The target was DNA polymerase III subunit gamma/tau from a Flavobacteriales bacterium.

Target sequence: MNQALLLRVWSDYAVARKREGKNSLHATLAAHEPMAAGPSLVSFAIVNDVQEKYLREEKPVLLAHLRRELNDPVLQLEVVKETVVVRPRYTKLDKFTIMAERNPALLKLKSELDLDLS

Starting nanobody, numbered sequentially: QVQLQESGGGLVQAGGSLRLSCAASGSTSSIYQMGWYRQAPGKEREFVAGIYRTGFTLYADSVKGRFTISRDNDTVYLQMNSLKPEDTAVYYCAAGRGYGLGLPERYAYWGQGTQVTVSS

Backbone model:
């Protein structure tokens, strides 16, 4: 996926929402850059619950636009809420999970098991 | 194919300061986020601070107001002021392509670590 094309497609969408008077949605979409995080994966960051609400409500229409304009019908949009991860206690299973996430081969296995963490 | 090299660790008295540096080399053109993690003996690795290419920062509560992360292209810095014995740890630099400053799984590349020891 071309990062420059992603930025243009995303910006055009955001500007169109501003022209429709959806100023808070535009501000949410413009707060961070979308990133080509994988061949069919766009990643976008939010920092508060208000942005989360606007993006959650808009996501189906935005995702359809991205799939169409980037010609990728399996494209996924991941919304990341920036927060500090706190783990109260590690177990043997938690240690394995952490090691697997640092090893790309184990990360691939984790995604193939279709774990519902996204 | 990104290598991260930390430097600047060492021994310092409580109340003192240190500045860590981490230089990224190799295929760095798509690194968007960089951060610092630390691990004390017998404890889990924990997030310290992270920064996007755009300058947005996130800090762990335990270091807010004392530590400052900054970035100059592919080099990230951690200015550590008012150091406490509980800051003693191995500090790891990390880099990733996407978002998730406080999520260790979002960092594909990790340095070997640099020791910071704060004596009372």

All structures and effects on binding described here were computed, and none was measured in an experiment.

## Round 1: Thr57 and Tyr99

The binder's Thr57 in CDR2 was mutated to Met, and Tyr99 in CDR3 to Pro. Their original contacts were unknown, since the starting nanobody could not be placed reliably. The variant ranked above it in predicted binding and became the current lead. Pro99 rested on the target's strand residues Ser43, Phe44, Ala45 and Val80, while Met57 made no lasting contact. The compact, nonpolar ring plausibly suited this patch, though neither mutation was tested alone.

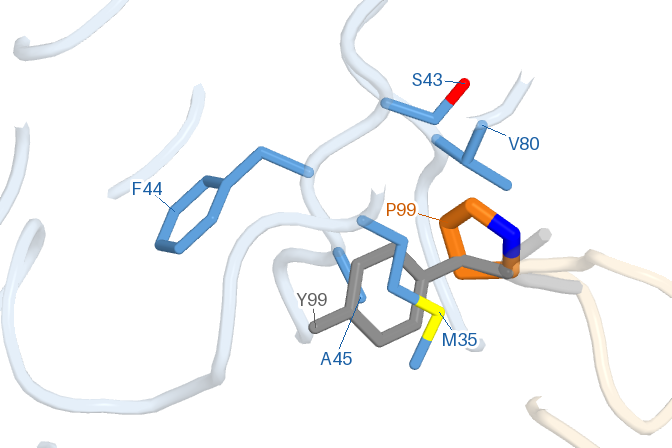
Tyr99 to Pro, with the old side chain gray, the new one orange, and target Met35, Ser43, Phe44, Ala45 and Val80 blue. In every panel, a dashed line is a polar contact in that particular model; the discussion ignores those that don't recur across predictions.

## Round 2: Leu101

Leu101 in CDR3, which lay against target Glu82 and hydrogen-bonded to it through the backbone, became Ile. The variant was expected to bind about as tightly as the current lead, which was retained. Ile101 kept both contacts, as one might expect of a similar side chain and a bond made by the main chain.

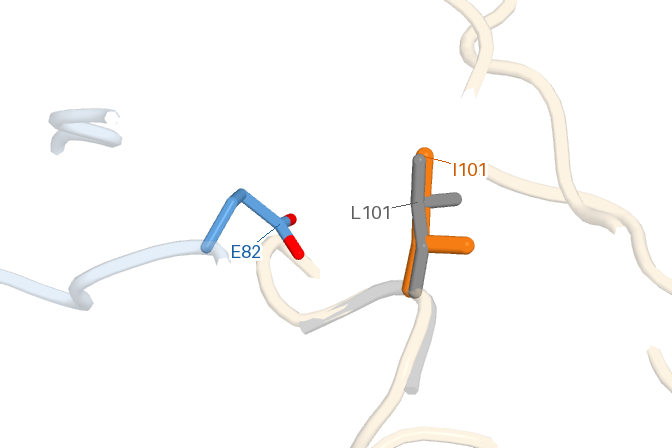
Leu101 to Ile beside target Glu82.

## Round 3: Arg106

Arg106 in CDR3, the salt-bridge partner of target Glu78, became Phe. In the prediction, this binder greatly underperformed the current lead and was dropped. It had no reliable pose, probably because a neutral aromatic ring could not replace the charge pair.

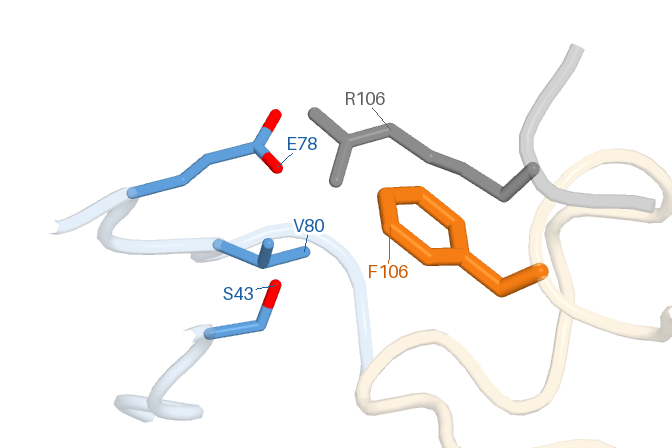
Arg106 to Phe with target Ser43, Glu78 and Val80.

## Round 4: Pro99

Pro99, seated on the target's strands around Ala45 and Val80, became Arg. With this mutation, predicted affinity fell sharply, so Pro stayed. No dependable binding mode emerged, suggesting that a long, charged side chain fitted this largely nonpolar patch poorly, or that the loop needed proline's rigidity.

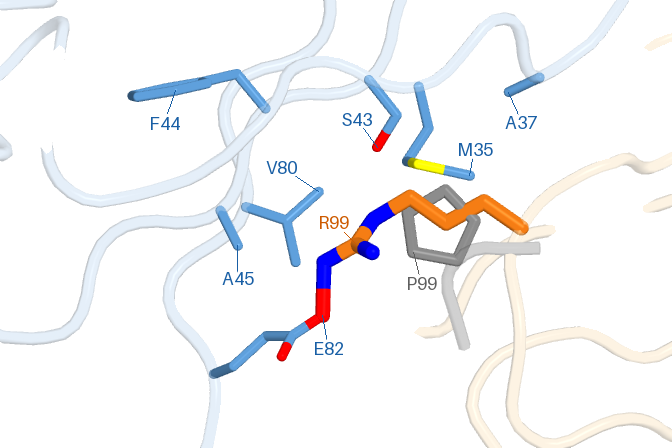
Pro99 to Arg with target Met35, Ser43, Phe44, Ala45 and Val80.

## Round 5: Thr54, Leu58, Gly100 and Leu103

This round combined Thr54 to Ser, Leu58 to Ile, Gly100 to Ala and Leu103 to Val. In CDR2, Thr54 had touched target Glu33 and Leu58 target Val84. In CDR3, Gly100 had a backbone hydrogen bond to target Glu82, and Leu103 grazed target Val80. The variant was predicted to show weaker binding than the current lead and was set aside. Conservative as the mutations were, its pose was uncertain, and none could be singled out.

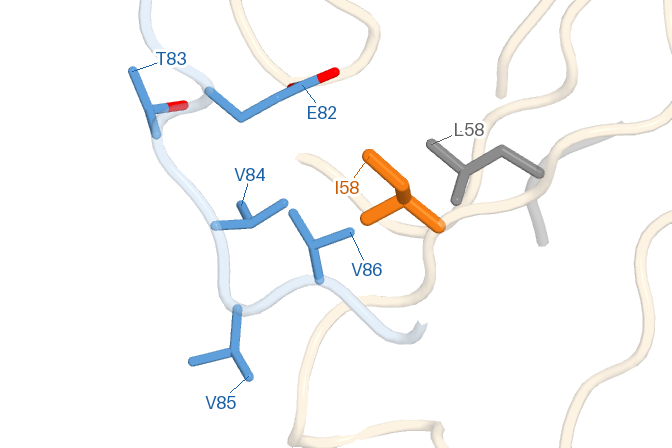
Leu58 to Ile near target Glu82 through Val86.

## Round 6: Tyr32, Arg97, Leu101 and Arg106

Tyr32 to Asn in CDR1 joined Arg97 to Tyr, Leu101 to Phe and Arg106 to Gly in CDR3. On the target, the old residues had contacted Met35, the Ala37 backbone, Glu82 and Glu78, respectively. In predicted binding, this was a large step backward from the current lead and was discarded. The variant could not be placed reliably. Removing the Arg106 salt bridge may have contributed, as in round 3.

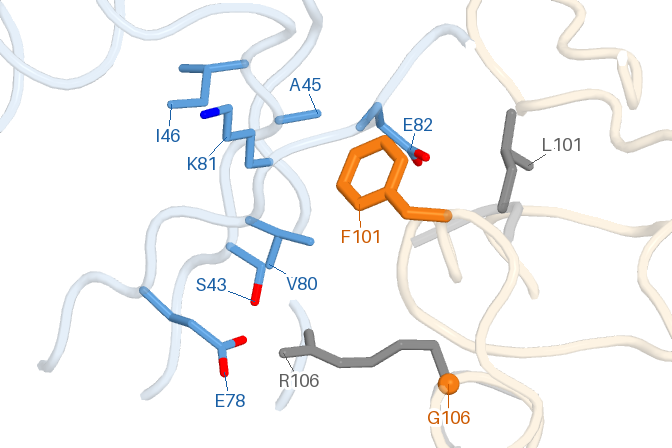
Leu101 to Phe and Arg106 to Gly with target Glu78, Val80 and Glu82.

## Round 7: Thr54, Phe56, Gly98 and Leu103

The mutations were Thr54 to Ser, Phe56 to Tyr, Gly98 to Leu and Leu103 to Arg. Thr54 and Phe56 had rested on target loop residues Glu33 and His32, respectively. Gly98 had only brushed target Ala37 and Ser43, and Leu103 target Val80. The variant ranked far above the current lead in predicted binding and replaced it.

In a shifted pose, Ser54 hydrogen-bonded to target His32, Tyr56 lay against target Val47 and Glu82, and Leu98 covered target Ala37. Arg103 made only glancing contacts. The new bond and fuller packing could explain the gain, but the credit belonged to the set.

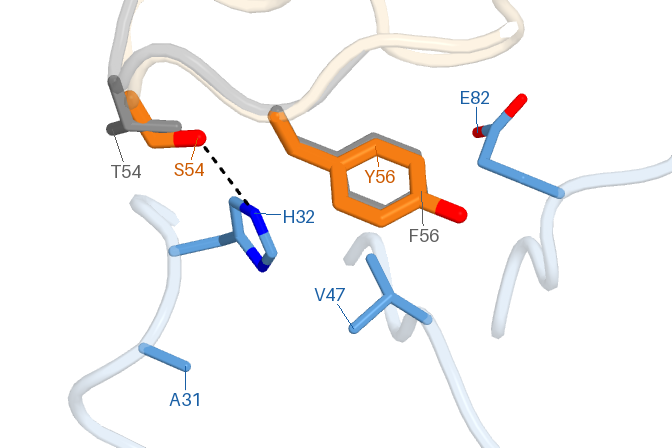
Phe56 to Tyr and Thr54 to Ser with target Ala31, His32, Val47 and Glu82.

## Round 8: Ala95 and Gly100

In CDR3, Ala95, which had no stable contact, became Lys, and Gly100, which skimmed target Val80 and Glu82, became Asn. The variant was expected to bind far more weakly than the current lead and was rejected. No clear pose emerged, and either larger side chain might have disturbed the loop's shape.

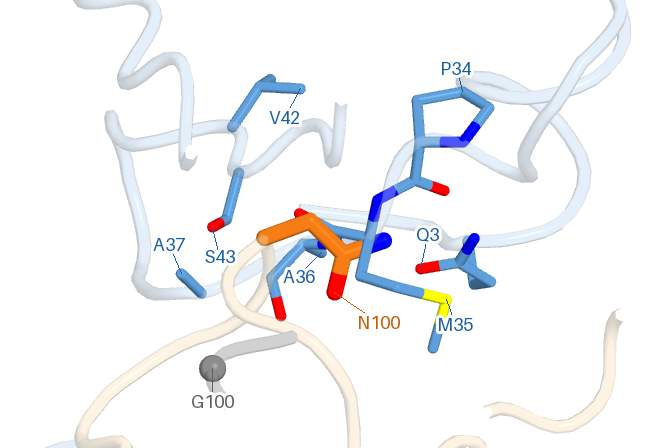
Gly100 to Asn, overlaid on the earlier pose, with target Met35, Ala36, Ala37 and Ser43.

## Round 9: Gln33, Tyr52, Met57 and Leu98

This round tried Gln33 to Ile, Tyr52 to Thr, Met57 to Thr and Leu98 to Tyr. Tyr52 in CDR2 had contacted target His32, Ala45 and Glu82, hydrogen-bonding to the last. Leu98 had covered target Ala37, and the other two lacked lasting contacts. The binder underperformed the current lead in the prediction and was not kept.

The pose moved, Thr52 scarcely reached target Glu82, and Arg106 lost a hydrogen bond to target Ser43, while Tyr98 still met target Ala37. New contacts from Tyr56 to target His32 and Gly102 to target Val85 apparently did not compensate.

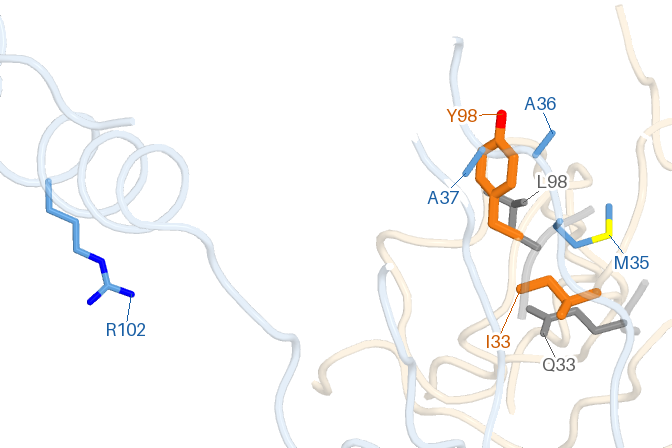
Leu98 to Tyr and Gln33 to Ile with target Met35, Ala36 and Ala37.

## Round 10: Tyr52 and Tyr107

Tyr52, in contact with target His32, Ala45 and Glu82, became Asn, and Tyr107 in CDR3, with no regular partner, became Arg. With both introduced, computed affinity fell steeply, and the current lead stood. Without a trustworthy pose, contacts could not show which mutation mattered.

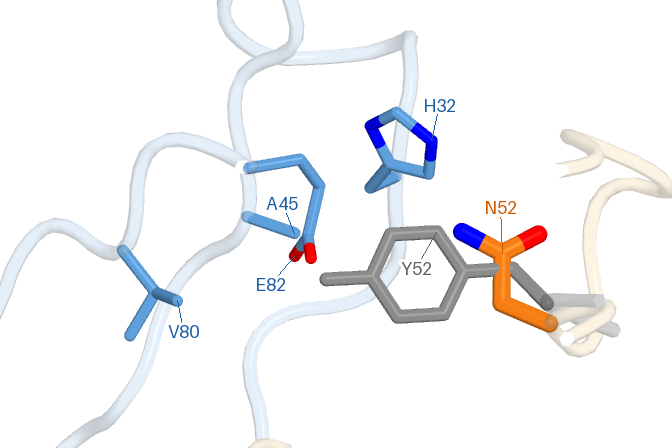
Tyr52 to Asn with target His32, Ala45, Val80 and Glu82.

## Round 11: Gly102, Arg103, Tyr107 and Ala108

In CDR3, Gly102, Arg103 and Ala108 each became Tyr, and Tyr107 became Trp. Only Gly102 and Arg103 had touched the target, lightly, between its Glu78 and Val85. The variant was predicted to show much weaker binding than the current lead and was dropped. It found no convincing pose, perhaps because so much aromatic bulk distorted the loop.

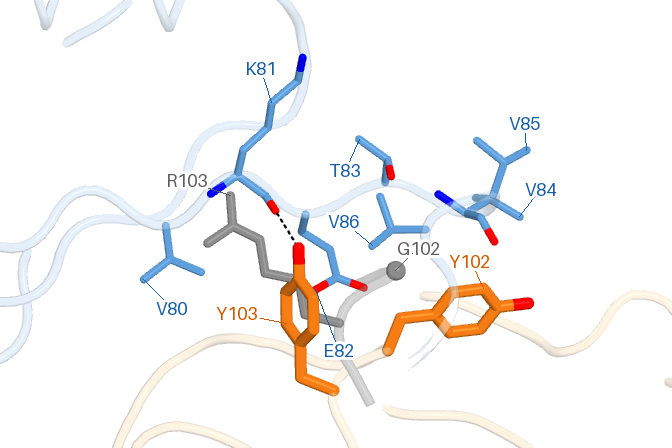
Arg103 to Tyr and Gly102 to Tyr along target Val80 through Val86.

## Round 12: Gly102

Gly102, which brushed target Glu82 and Val85, became Ser. In modelled binding, this was an improvement, and the variant became the current lead. The pose shifted, Ser102 only grazed target Glu82, and Leu58 lost its packing against target Val84, so the contacts did not explain the gain.

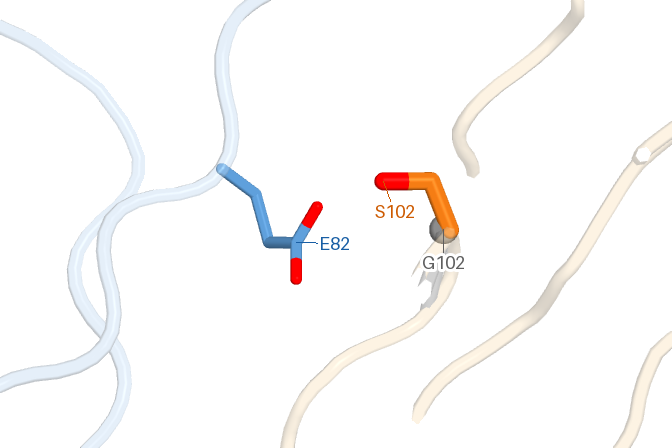
Gly102 to Ser beside target Glu82.

## Round 13: Tyr59 and Leu98

Tyr59 in CDR2, without a stable contact, became Val, and Leu98, on target Ala37, became Met. The binder ranked far below the current lead in predicted binding and was discarded. Met98 still met target Ala37 and Val59 had no partner, but the pose moved and Tyr32 lost its packing against target Glu33. The harm may therefore have been indirect.

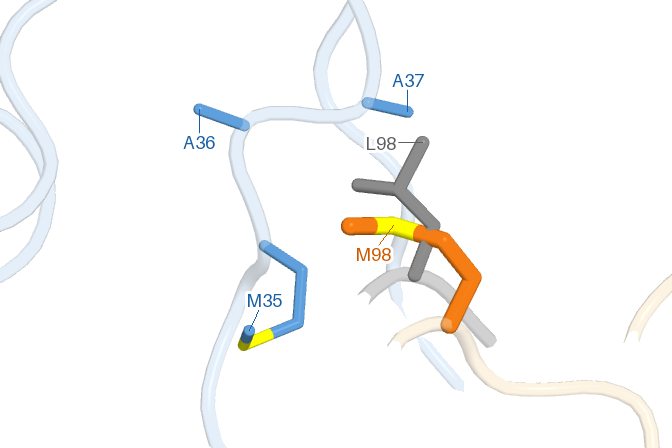
Leu98 to Met with target Met35, Ala36 and Ala37.

## Round 14: Tyr32, Tyr56, Tyr59 and Gly100

The mutations were Tyr32 to Pro, Tyr56 to Leu, Tyr59 to Arg and Gly100 to Lys. Tyr32 had lain against target Glu33 and Met35, hydrogen-bonding to the Glu33 backbone. Tyr56 had touched target Val47, and Gly100 had skimmed target Val80 and Glu82. The variant was expected to bind much more weakly than the current lead, which stayed.

In the altered pose, Pro32 kept only target Met35, Leu56 moved to target His32 and Val85, and Lys100 engaged target Val80 through Glu82. Tyr52 and Ser54 both lost target His32, so the losses presumably outweighed the new contacts.

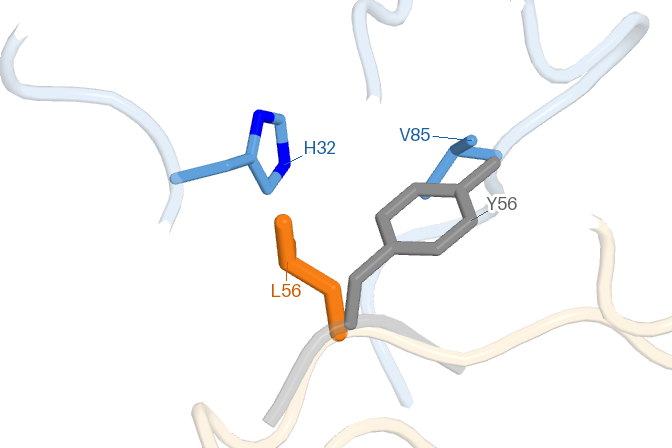
Tyr56 to Leu with target His32 and Val85.

## Round 15: Tyr52, Tyr56, Leu58 and Leu98

This round combined Tyr52 to Ser, Tyr56 to Phe, Leu58 to Asn and Leu98 to Tyr. The tyrosines had covered target His32, Ala45, Val47 and Glu82, Leu58 had brushed target Glu82 through Val84, and Leu98 had met target Ala37. In the prediction, the binder badly underperformed the current lead and was rejected.

Phe56 added target His32 and Tyr98 hydrogen-bonded to the target's Ala37 backbone, but Ser52 held nothing steadily. As the pose shifted, Tyr32 and Ser54 lost their hydrogen bonds to the target's His32–Glu33 loop, a possible cause of the decline.

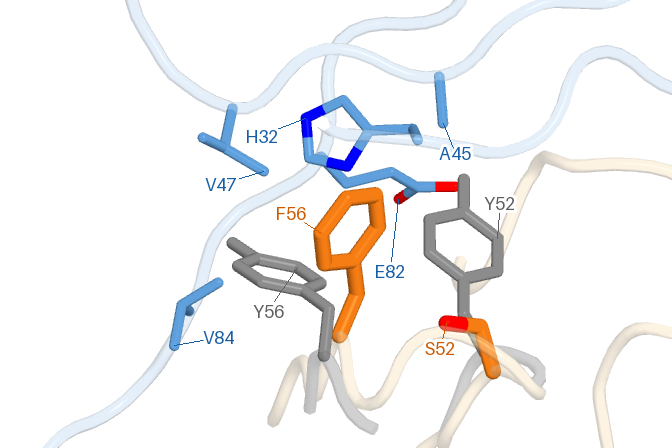
Tyr56 to Phe and Tyr52 to Ser with target His32, Ala45, Val47 and Glu82.

## Round 16: Tyr56 and Pro99

Tyr56, on target Val47, became Gln, and Pro99, on target Met35, Ser43, Ala45 and Val80, became Asp. With these introduced, predicted affinity dropped far below the current lead's, and neither was kept. The pose was unresolved, and polar side chains probably suited these mostly nonpolar surfaces poorly.

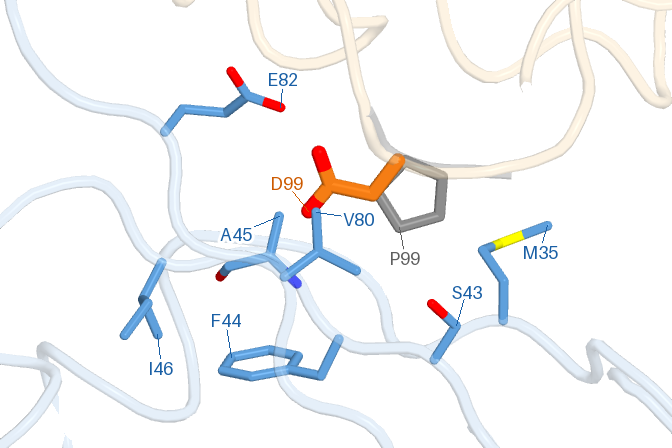
Pro99 to Asp with target Met35, Ser43, Ala45 and Val80.

## Round 17: Gly100

Gly100, in light contact with target Val80 and Glu82, became Ser. The variant was predicted to show weaker binding than the current lead, so Gly stayed. Ser100 made the same faint contacts, but the pose shifted. Although Tyr56 and Leu58 gained packing, Pro99 lost target Met35 and Ser43. Glycine may have helped the neighboring proline settle fully.

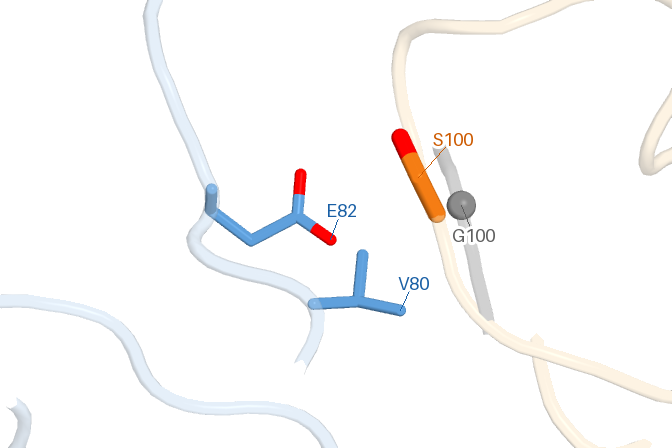
Gly100 to Ser with target Val80 and Glu82.

## Round 18: Tyr52 and Arg103

Tyr52, still on target His32, Ala45 and Glu82, became Asn, and Arg103, which grazed target Glu78, Val80 and Lys81, reverted to Leu. In predicted binding, the pair was an improvement over the current lead and was carried forward.

Asn52 hydrogen-bonded to target His32, and Leu103 found a nonpolar partner in target Val85. The pose shifted, bringing framework Phe47 onto target Val84 and Arg53 onto target Glu33, which Tyr32 released. Ser54 switched its hydrogen bond from target His32 to the Ala31 backbone. Asn52 had fared poorly alongside Arg107 in round 10, so the accompanying residues seemed to matter.

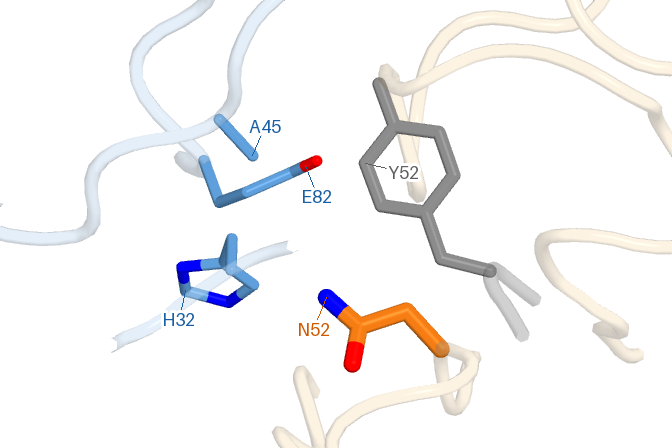
Tyr52 to Asn with target His32, Ala45 and Glu82.

## Round 19: Tyr32 and Tyr56

Tyr32, against target Met35, became Ala, and Tyr56, against target Val47 and Glu82, became Phe. The binder ranked below the current lead in predicted binding and was not kept. Phe56 preserved both contacts, but Ala32 no longer reached the target and Arg53 lost its packing on target Glu33. These losses probably outweighed a new hydrogen bond from Arg97 to the target's Ala36 backbone.

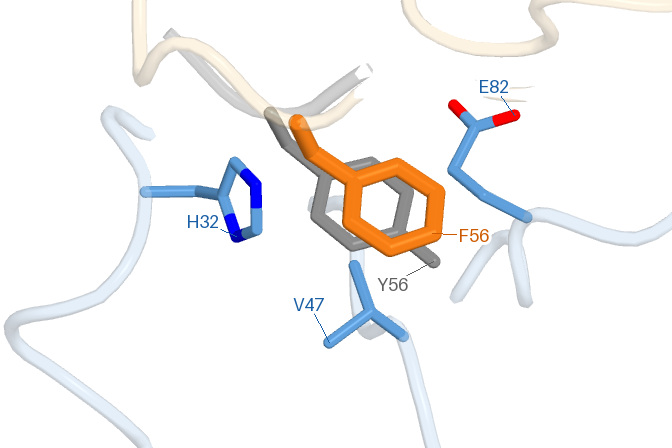
Tyr56 to Phe with target His32, Val47 and Glu82.

## What the predictions favored

The best design came from round 18 and ranked far above the start in predicted binding. It carried Tyr52 to Asn, Thr54 to Ser, Phe56 to Tyr, Thr57 to Met, Gly98 to Leu, Tyr99 to Pro and Gly102 to Ser.

Final sequence: QVQLQESGGGLVQAGGSLRLSCAASGSTSSIYQMGWYRQAPGKEREFVAGINRSGYMLYADSVKGRFTISRDNDTVYLQMNSLKPEDTAVYYCAAGRLPGLSLPERYAYWGQGTQVTVSS

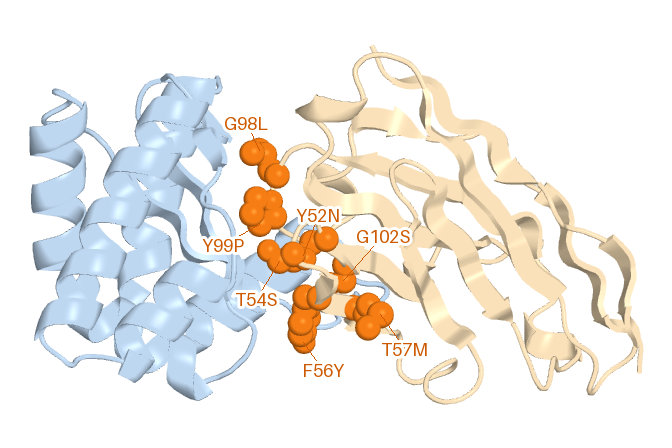
The final complex, with the target pale blue, the binder pale orange and side chains differing from the start as orange spheres.

In CDR3, single mutations gave the clearest preferences: compact Pro99 on the target's strands, Gly100 beside it, small polar Ser102, and positively charged Arg106 opposite target Glu78. In the final model, the backbones of Gly100 and Leu101 hydrogen-bonded to target Glu82, and Ser102 to the backbone of target Thr83 and Val85.

Elsewhere the evidence came from combined mutations and modelled contacts. The predictions favored polar Asn52, Arg53 and Ser54 facing target Ala31 through Glu33, with a salt bridge from Arg53 to Glu33. They also favored aromatic Tyr32 and Tyr56 on target Met35 and Val47, Leu98 on target Ala37, and nonpolar Phe47, Leu58 and Leu103 along target Val84 and Val85. They disfavored charge at binder position 99, replacing Gly100, removing Arg106 or Tyr32, and crowding CDR3 with aromatic side chains.